The target is an SprT-like domain-containing protein from Verrucomicrobiota.

Target sequence: MEEERDLFGEKIGPADTPSDPVVRTRSGKDDTLTLHAATLARQINLETLATAVTVSWNPRMRSAAGRAFLKDSRIELNPRLQDLPEEQRADELRRTLLHELAHLVAFERSGQRRIPPHGAEWRQACRDLGIPDEDRCHDLDFQSRRLARKYAYHCPHCRAVIQRVRRLKRRVACYPCCRAHAGGRFDARFQLVERRLG

Starting nanobody binder: EVQLVESGGGLVQAGGSLRLFCAASGFPLLFYDVAWLRQAPGKRREWVALIEFMGGTYYADSVKDRFTISRDNAKNTVSLQMNSLKPEDTAIYFCARISKGRYDLWGQGTQVTVSS

The predicted pose of the binder on its target:
Amino acid sequence: MEEERDLFGEKIGPADTPSDPVVRTRSGKDDTLTLHAATLARQINLETLATAVTVSWNPRMRSAAGRAFLKDSRIELNPRLQDLPEEQRADELRRTLLHELAHLVAFERSGQRRIPPHGAEWRQACRDLGIPDEDRCHDLDFQSRRLARKYAYHCPHCRAVIQRVRRLKRRVACYPCCRAHAGGRFDARFQLVERRLG
Amino acid sequence: EVQLVESGGGLVQAGGSLRLFCAASGFPLLFYDVAWLRQAPGKRREWVALIEFMGGTYYADSVKDRFTISRDNAKNTVSLQMNSLKPEDTAIYFCARISKGRYDLWGQGTQVTVSS
């Protein structure tokens, strides 16, 4: 019995489109992610860090996905993480948050002394936070490869973004939205809007 | 040893309420988008509600304003408060973890039966 599932799971419905869109913070403290970081620190018995840690969005961050400020127990995240495709966004946010939190954990455990940033203490923090080994060395670089992509196209309905090297020469609509709301046919409500990338 | 376990199902009269719980073991649930889905007899499994890693909540039109999904990070659980229940809400309810754009971990389900 074949169904609309991938090899390891089930997709149900044509889209997980929200009923009421949530407006996300792109600058300043993020109370939800701060609570997540605090909860994680508490779960590994670092109460001092748990009460001190903050997570914020920094819209002026250019190349890095995130940064840890050890003395302040502070994590800053690049709001462009929120612009990633939906299927990657949560995973990349999680990876970035945990990577930076591991720095704060290692710093706290070492008595707030200088340690190698990705040395044994950081690696142990990653293990305790549940980060897979292959994720420990990855940082997103939002500056790289933009020279190959000159155009962004976004859906005004679902806000998905597609980046292209060349301009689209004809009107193109967001296929997932057209599939979900227009029987798979072109519908101008979902026509992609072009933005030139610098 | 990673798993999701649903609980809180049962028999309730129309107009009543139930609260379902999805408990995770072996991993921190707060890192994941989590969905509730349901499957009525003879029907395909359908999406009901979603709570994002970042805290946003979303609902299928058929349950909007009656159901509330929430997260308790300290208990490592996600719950579904179901109010104003109707017979058409009768189904097995599943929670599922979302990773890489798909459901990659499922609970075994909990039966909800709404009598008229």

All structures and binding effects described here are computed predictions rather than measurements.

## Positions 30 and 32

What happens when the binder takes Leu30 to Phe and Tyr32 to Trp? The modelled interaction gets much stronger, making this design the current lead. Phe30 keeps leucine's contacts with target His36 and Thr39, adding Leu40 and a backbone hydrogen bond to His36. Trp32 rests against target Arg94, which tyrosine only grazed. The larger side chains probably cover these helices better, though their contributions cannot be separated.

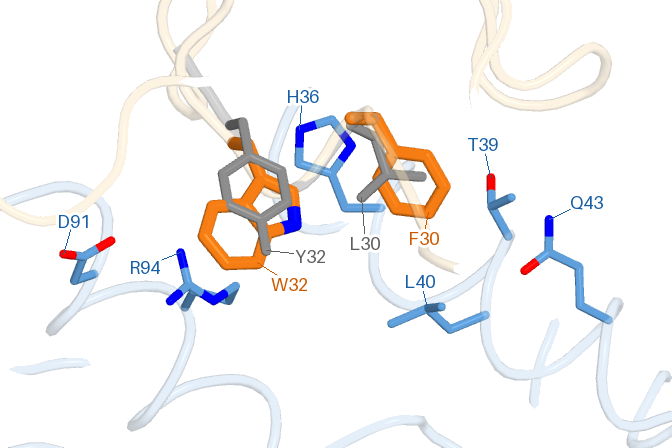
Leu30 to Phe and Tyr32 to Trp (old side chains gray, new orange) beside target His36, Leu40 and Arg94 (blue). In every panel, a dashed line is a polar contact in that particular model; some don't hold up in repeat predictions, and the text doesn't count them.

## Positions 31 and 100

What about adding Phe31 to Leu and Lys100 to Tyr? Predicted affinity increases greatly, and both mutations carry forward. Leu31 still meets target Leu40, Arg94 and Leu98. Tyr100 keeps the backbone hydrogen bond to target Asp91, lies against Gln88, Asp91 and Arg166, and hydrogen-bonds to Arg95. Removing lysine's positive charge near that arginine may help.

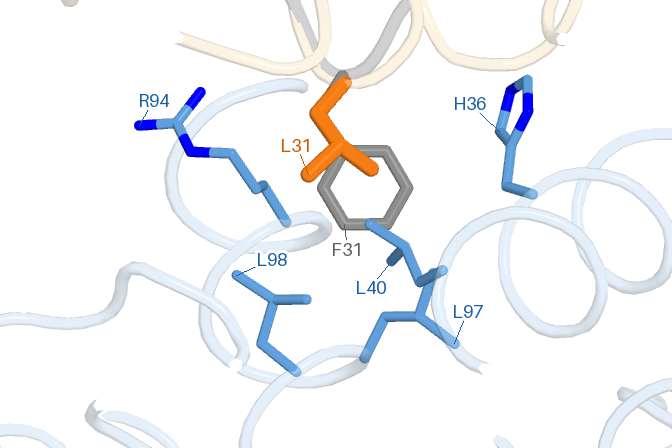
Phe31 to Leu among target Leu40, Arg94 and Leu98.

## Positions 55 and 100

Does the current lead accept Gly55 to Phe with Tyr100 to Glu? The pair is predicted to be very damaging. Phe55 reaches target Gln82 and Arg89, while Glu100 pairs with target Arg164 but sits near acidic Asp91 and Glu92. The binder shifts, losing backbone hydrogen bonds to target His36 and its Glu52 salt bridge to target Arg24.

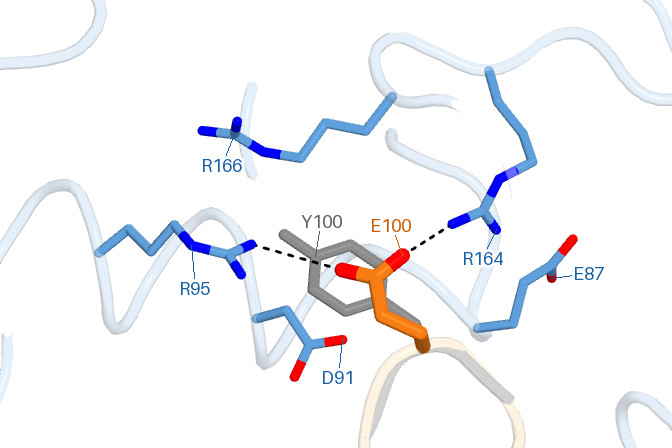
Tyr100 to Glu near target Asp91 and Arg164, with the old binder overlaid on the new pose.

## Polar residues at 55 and 100

How do Gly55 to Asp and Tyr100 to Asn compare? This design is predicted to bind more weakly than the current lead. Asp55 hydrogen-bonds to target Thr32, but Asn100 lacks tyrosine's packing, and the binder's Phe53 and Met54 lose contacts as it moves.

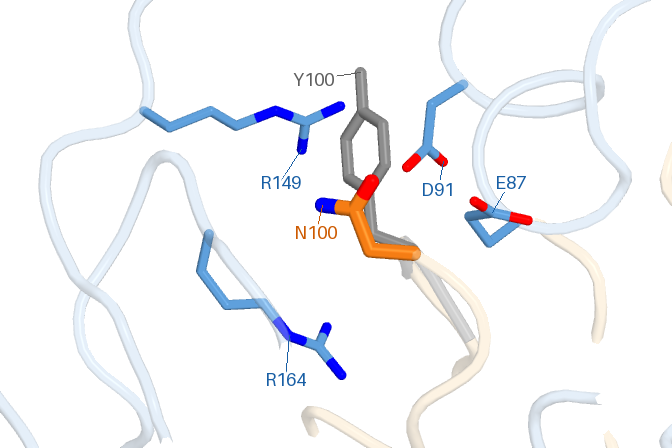
Tyr100 to Asn near target Glu87 and Asp91, with the old binder overlaid on the new pose.

## Positions 99 and 100

What if Tyr100 to Asn comes with Ser99 to Lys? Predicted affinity hardly changes. Lys99 gives up serine's hydrogen bond to target Asp91, while Asn100 keeps its backbone bond there. Since asparagine is accepted here, suspicion in the previous design falls on Asp55.

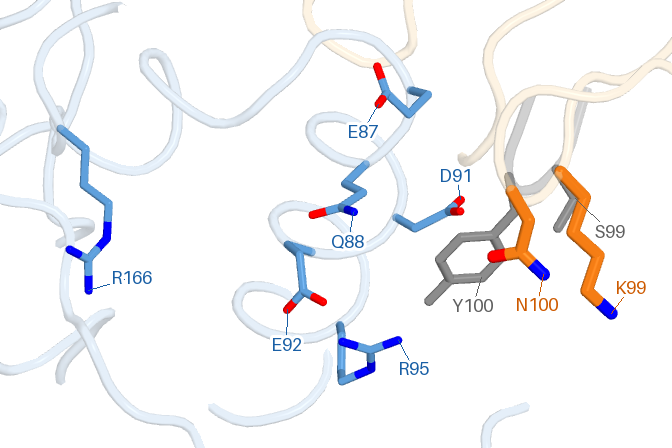
Ser99 to Lys and Tyr100 to Asn beside target Asp91 and Arg95.

## Position 98

Does Ile98 to Thr matter? It is predicted to be tolerated, without advantage. Either side chain only brushes the target, near Asp91, so probably little is at stake.

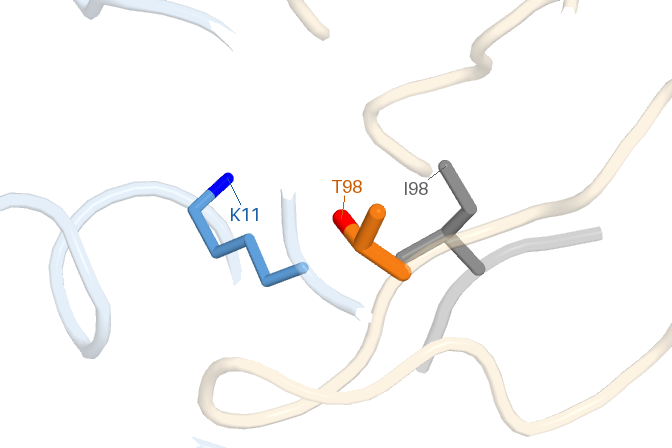
Ile98 to Thr beside target Lys11.

## Positions 56 and 100

What follows from Gly56 to Val and Tyr100 to Phe? The modelled interaction stays about as strong. Val56 finds target Val22; Phe100 remains against target Asp91 but, lacking a hydroxyl, loses the hydrogen bond to Arg95. These effects may cancel or simply be small.

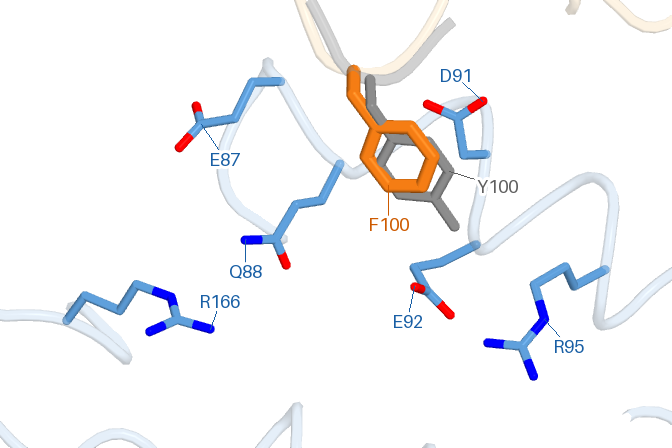
Tyr100 to Phe near target Gln88, Asp91 and Arg95.

## Position 100 alone

What does Tyr100 to Glu do by itself? Predicted affinity holds steady. Glu100 keeps the backbone bond to target Asp91, and a salt bridge to Arg164 and a backbone bond to Glu87 may offset repulsion from Asp91. The earlier loss with Phe55 therefore points to that residue, or to the combination.

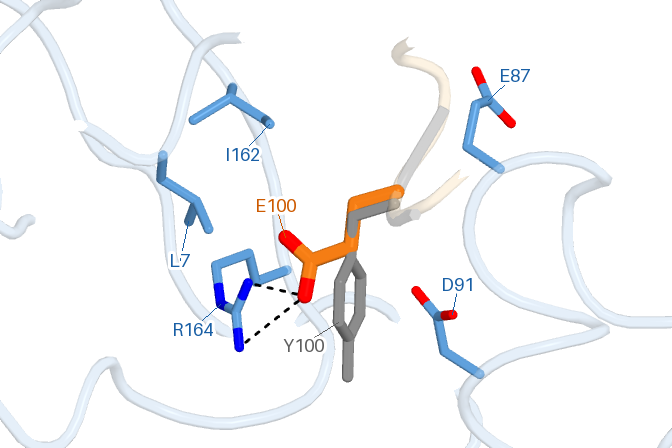
Tyr100 to Glu near target Glu87, Asp91 and Arg164, with the old binder overlaid on the new pose.

## Positions 30 and 100

How does Phe30 to Pro fare alongside Tyr100 to Lys? Predicted affinity decreases. Pro30 loses the packing on target Thr39 and Leu40 and the backbone bond to His36, while Lys100 retains only its backbone bond to target Asp91. Either loss could contribute.

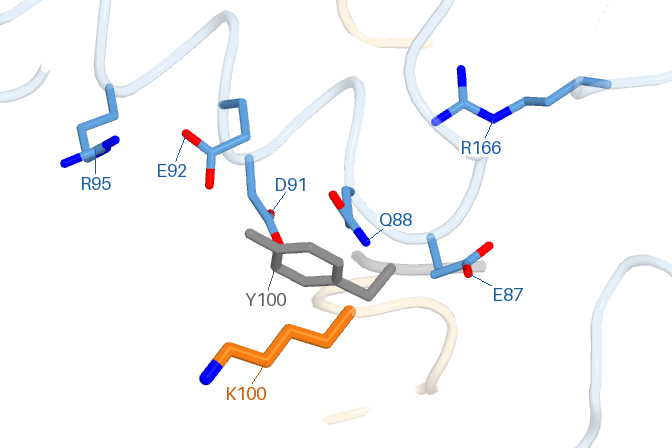
Tyr100 to Lys beside target Asp91 and Arg95.

## Positions 30 and 101

And two new charges, Phe30 to Arg and Gly101 to Asp? The design is predicted to bind far more weakly. It cannot be placed reliably on the target, so no new contacts explain the result. In the current lead, Phe30 covers a partly hydrophobic patch and Gly101 bonds backbone to backbone with target Glu87; charged replacements might disturb either.

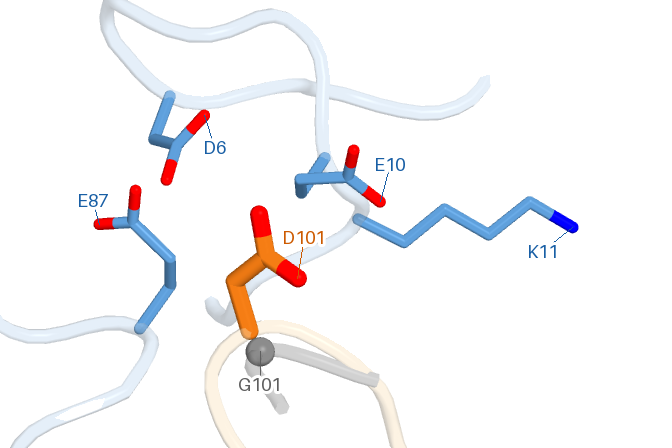
Gly101 to Asp near target Glu10 and Glu87, with the variant overlaid on the earlier pose.

## Positions 54 and 55

What comes of Met54 to Tyr with Gly55 to Thr? The modelled interaction gets weaker. Methionine touches target Arg24, Trp57, Gln82 and Leu93; tyrosine keeps only Leu93 and adds Leu33. Thr55 meets target Val22, but the binder moves and its Glu52 salt bridge breaks, perhaps because the added bulk fits poorly.

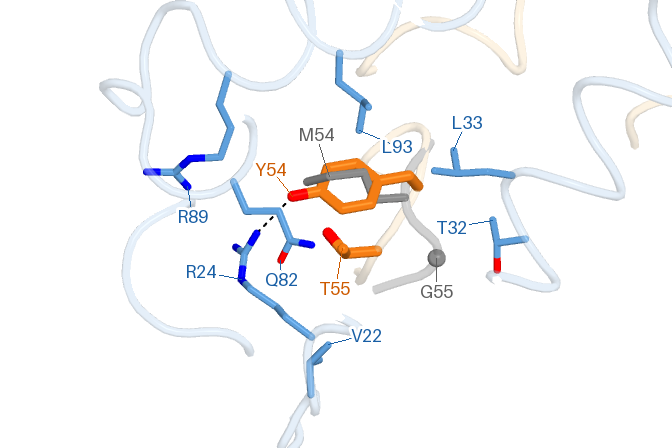
Met54 to Tyr and Gly55 to Thr among target Val22, Arg24, Leu33 and Leu93.

## Position 53

What is the effect of Phe53 to Ile? The design is predicted to bind more tightly and becomes the current lead. Ile53 retains the backbone bond to target His36 and contacts with Ala90, Leu93 and Arg94, while giving up packing on Leu33, His36 and Leu97. The contacts alone do not explain the gain; a smaller hydrophobic group may fit more easily between the helices.

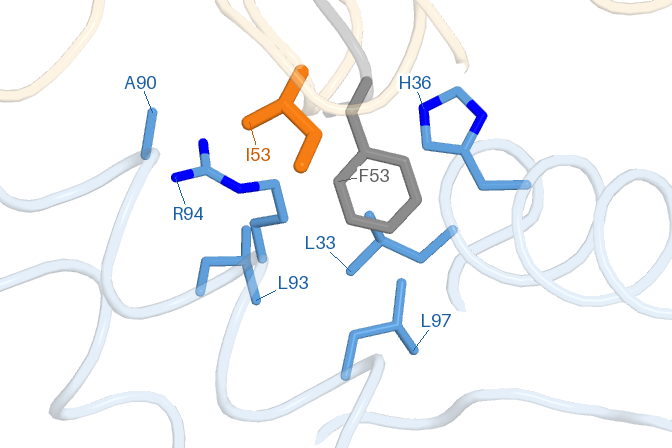
Phe53 to Ile among target His36, Ala90, Leu93 and Arg94.

## Positions 102 and 103

Do Arg102 to His and Tyr103 to Trp make a difference? Predicted affinity is essentially unchanged. His102 meets target Val172 in place of arginine's glancing contacts, and Trp103 trades target Glu10 and Ile12 for Asp6, apparently an even exchange.

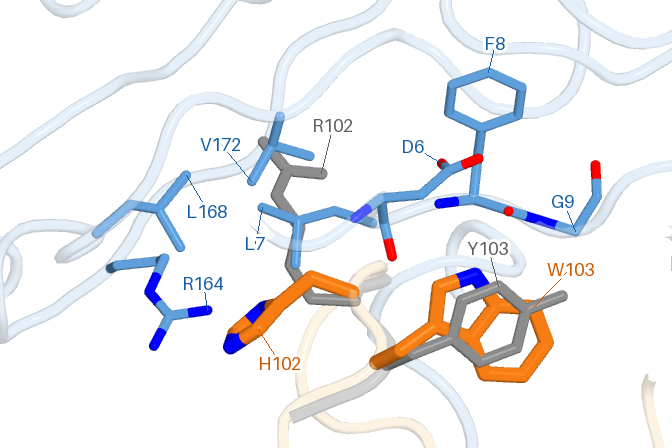
Arg102 to His and Tyr103 to Trp near target Asp6 and Val172, with the old binder overlaid on the new pose.

## Positions 31 and 54

Where do Leu31 to Trp and Met54 to Leu take the design? Predicted affinity decreases sharply. Trp31 adds target Leu97 and a backbone bond to Arg94, while Leu54 exchanges target Trp57 for Leu33. The binder shifts and loses packing on target Leu35 and Ile12. Crowding by tryptophan is possible, but the contacts hardly account for so large a drop.

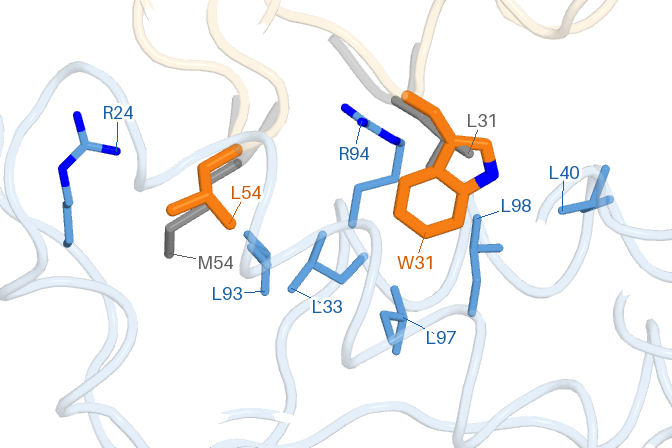
Leu31 to Trp and Met54 to Leu among target Leu33, Arg94 and Leu97.

## Rings at 99 and 100

How about Ser99 to Tyr with Tyr100 to His? The pair is predicted to be tolerated, with no gain. Tyr99 leans on target Asp91 instead of hydrogen-bonding to it, and His100 supplies a new hydrogen bond to that residue, possibly compensating.

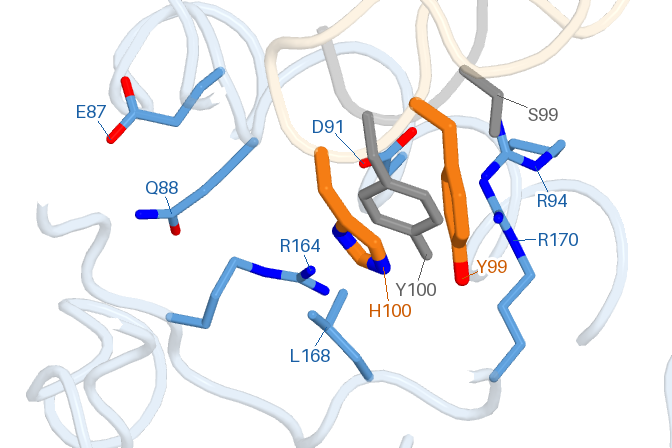
Ser99 to Tyr and Tyr100 to His beside target Gln88 and Asp91.

## Positions 54 and 102

What happens with Met54 to Ser and Arg102 to Lys? Modelled binding remains much the same. Ser54 merely skims target Thr32 and Leu33, and Lys102 makes no lasting contact. The contacts leave unexplained why losing methionine's packing costs so little.

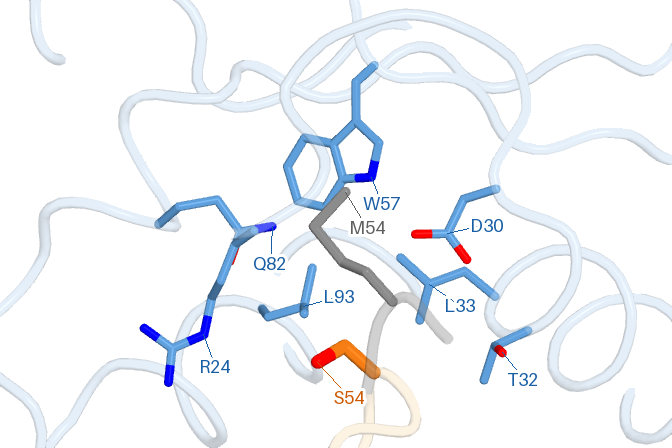
Met54 to Ser among target Arg24, Thr32, Leu33 and Trp57.

## Positions 98 and 100

How does the binder respond to Ile98 to Gly and Tyr100 to Asp? The modelled interaction gets much weaker, and the binder's placement becomes uncertain. In the current lead, Ile98 touches target Ile12 and Tyr100 lies against target Gln88 and Asp91. Glycine might loosen the loop and aspartate might repel Asp91, but both ideas are conjecture.

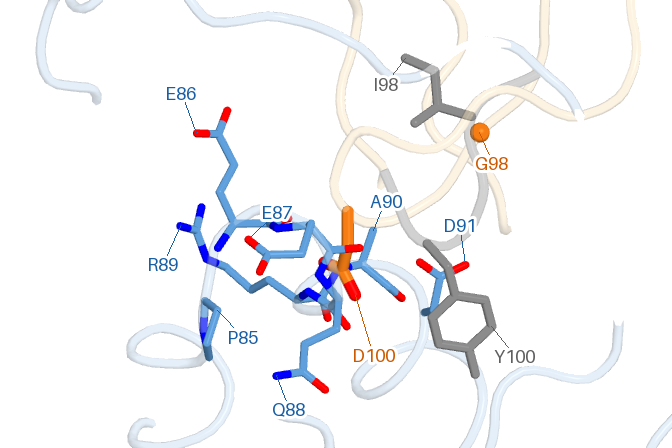
Ile98 to Gly and Tyr100 to Asp near target Glu87 and Asp91, with the variant overlaid on the earlier pose.

## What the target wants

The best design combines Leu30 to Phe, Phe31 to Leu, Tyr32 to Trp, Phe53 to Ile and Lys100 to Tyr. It is predicted to bind far more tightly than the start, with a confidently modelled interface.

Final sequence: EVQLVESGGGLVQAGGSLRLFCAASGFPLFLWDVAWLRQAPGKRREWVALIEIMGGTYYADSVKDRFTISRDNAKNTVSLQMNSLKPEDTAIYFCARISYGRYDLWGQGTQVTVSS

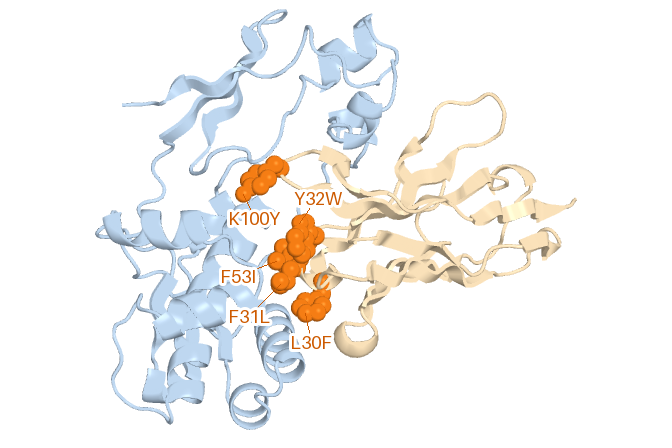
The final complex, with the target pale blue, the binder pale orange and the mutated side chains as orange spheres.

The predictions favor hydrophobic coverage of the target helices around His36, Leu40, Leu93 and Arg94: aromatic rings at binder positions 30 and 32, and medium aliphatic side chains at 31 and 53. Only the gain at 53 is isolated by a single mutation. Backbone bonds to target His36 and the salt bridge from binder Glu52 to target Arg24 accompany this packing.

Binder position 100 holds target Asp91 through its backbone, and several side chains can stand in for tyrosine. Met54 packs broadly but appears replaceable by serine.

The predictions disfavor designs with proline or arginine at 30, a replacement for Gly55, Trp31 with Leu54, or Gly98 with Asp100. Each warning comes from paired mutations, so none can be pinned on one residue alone.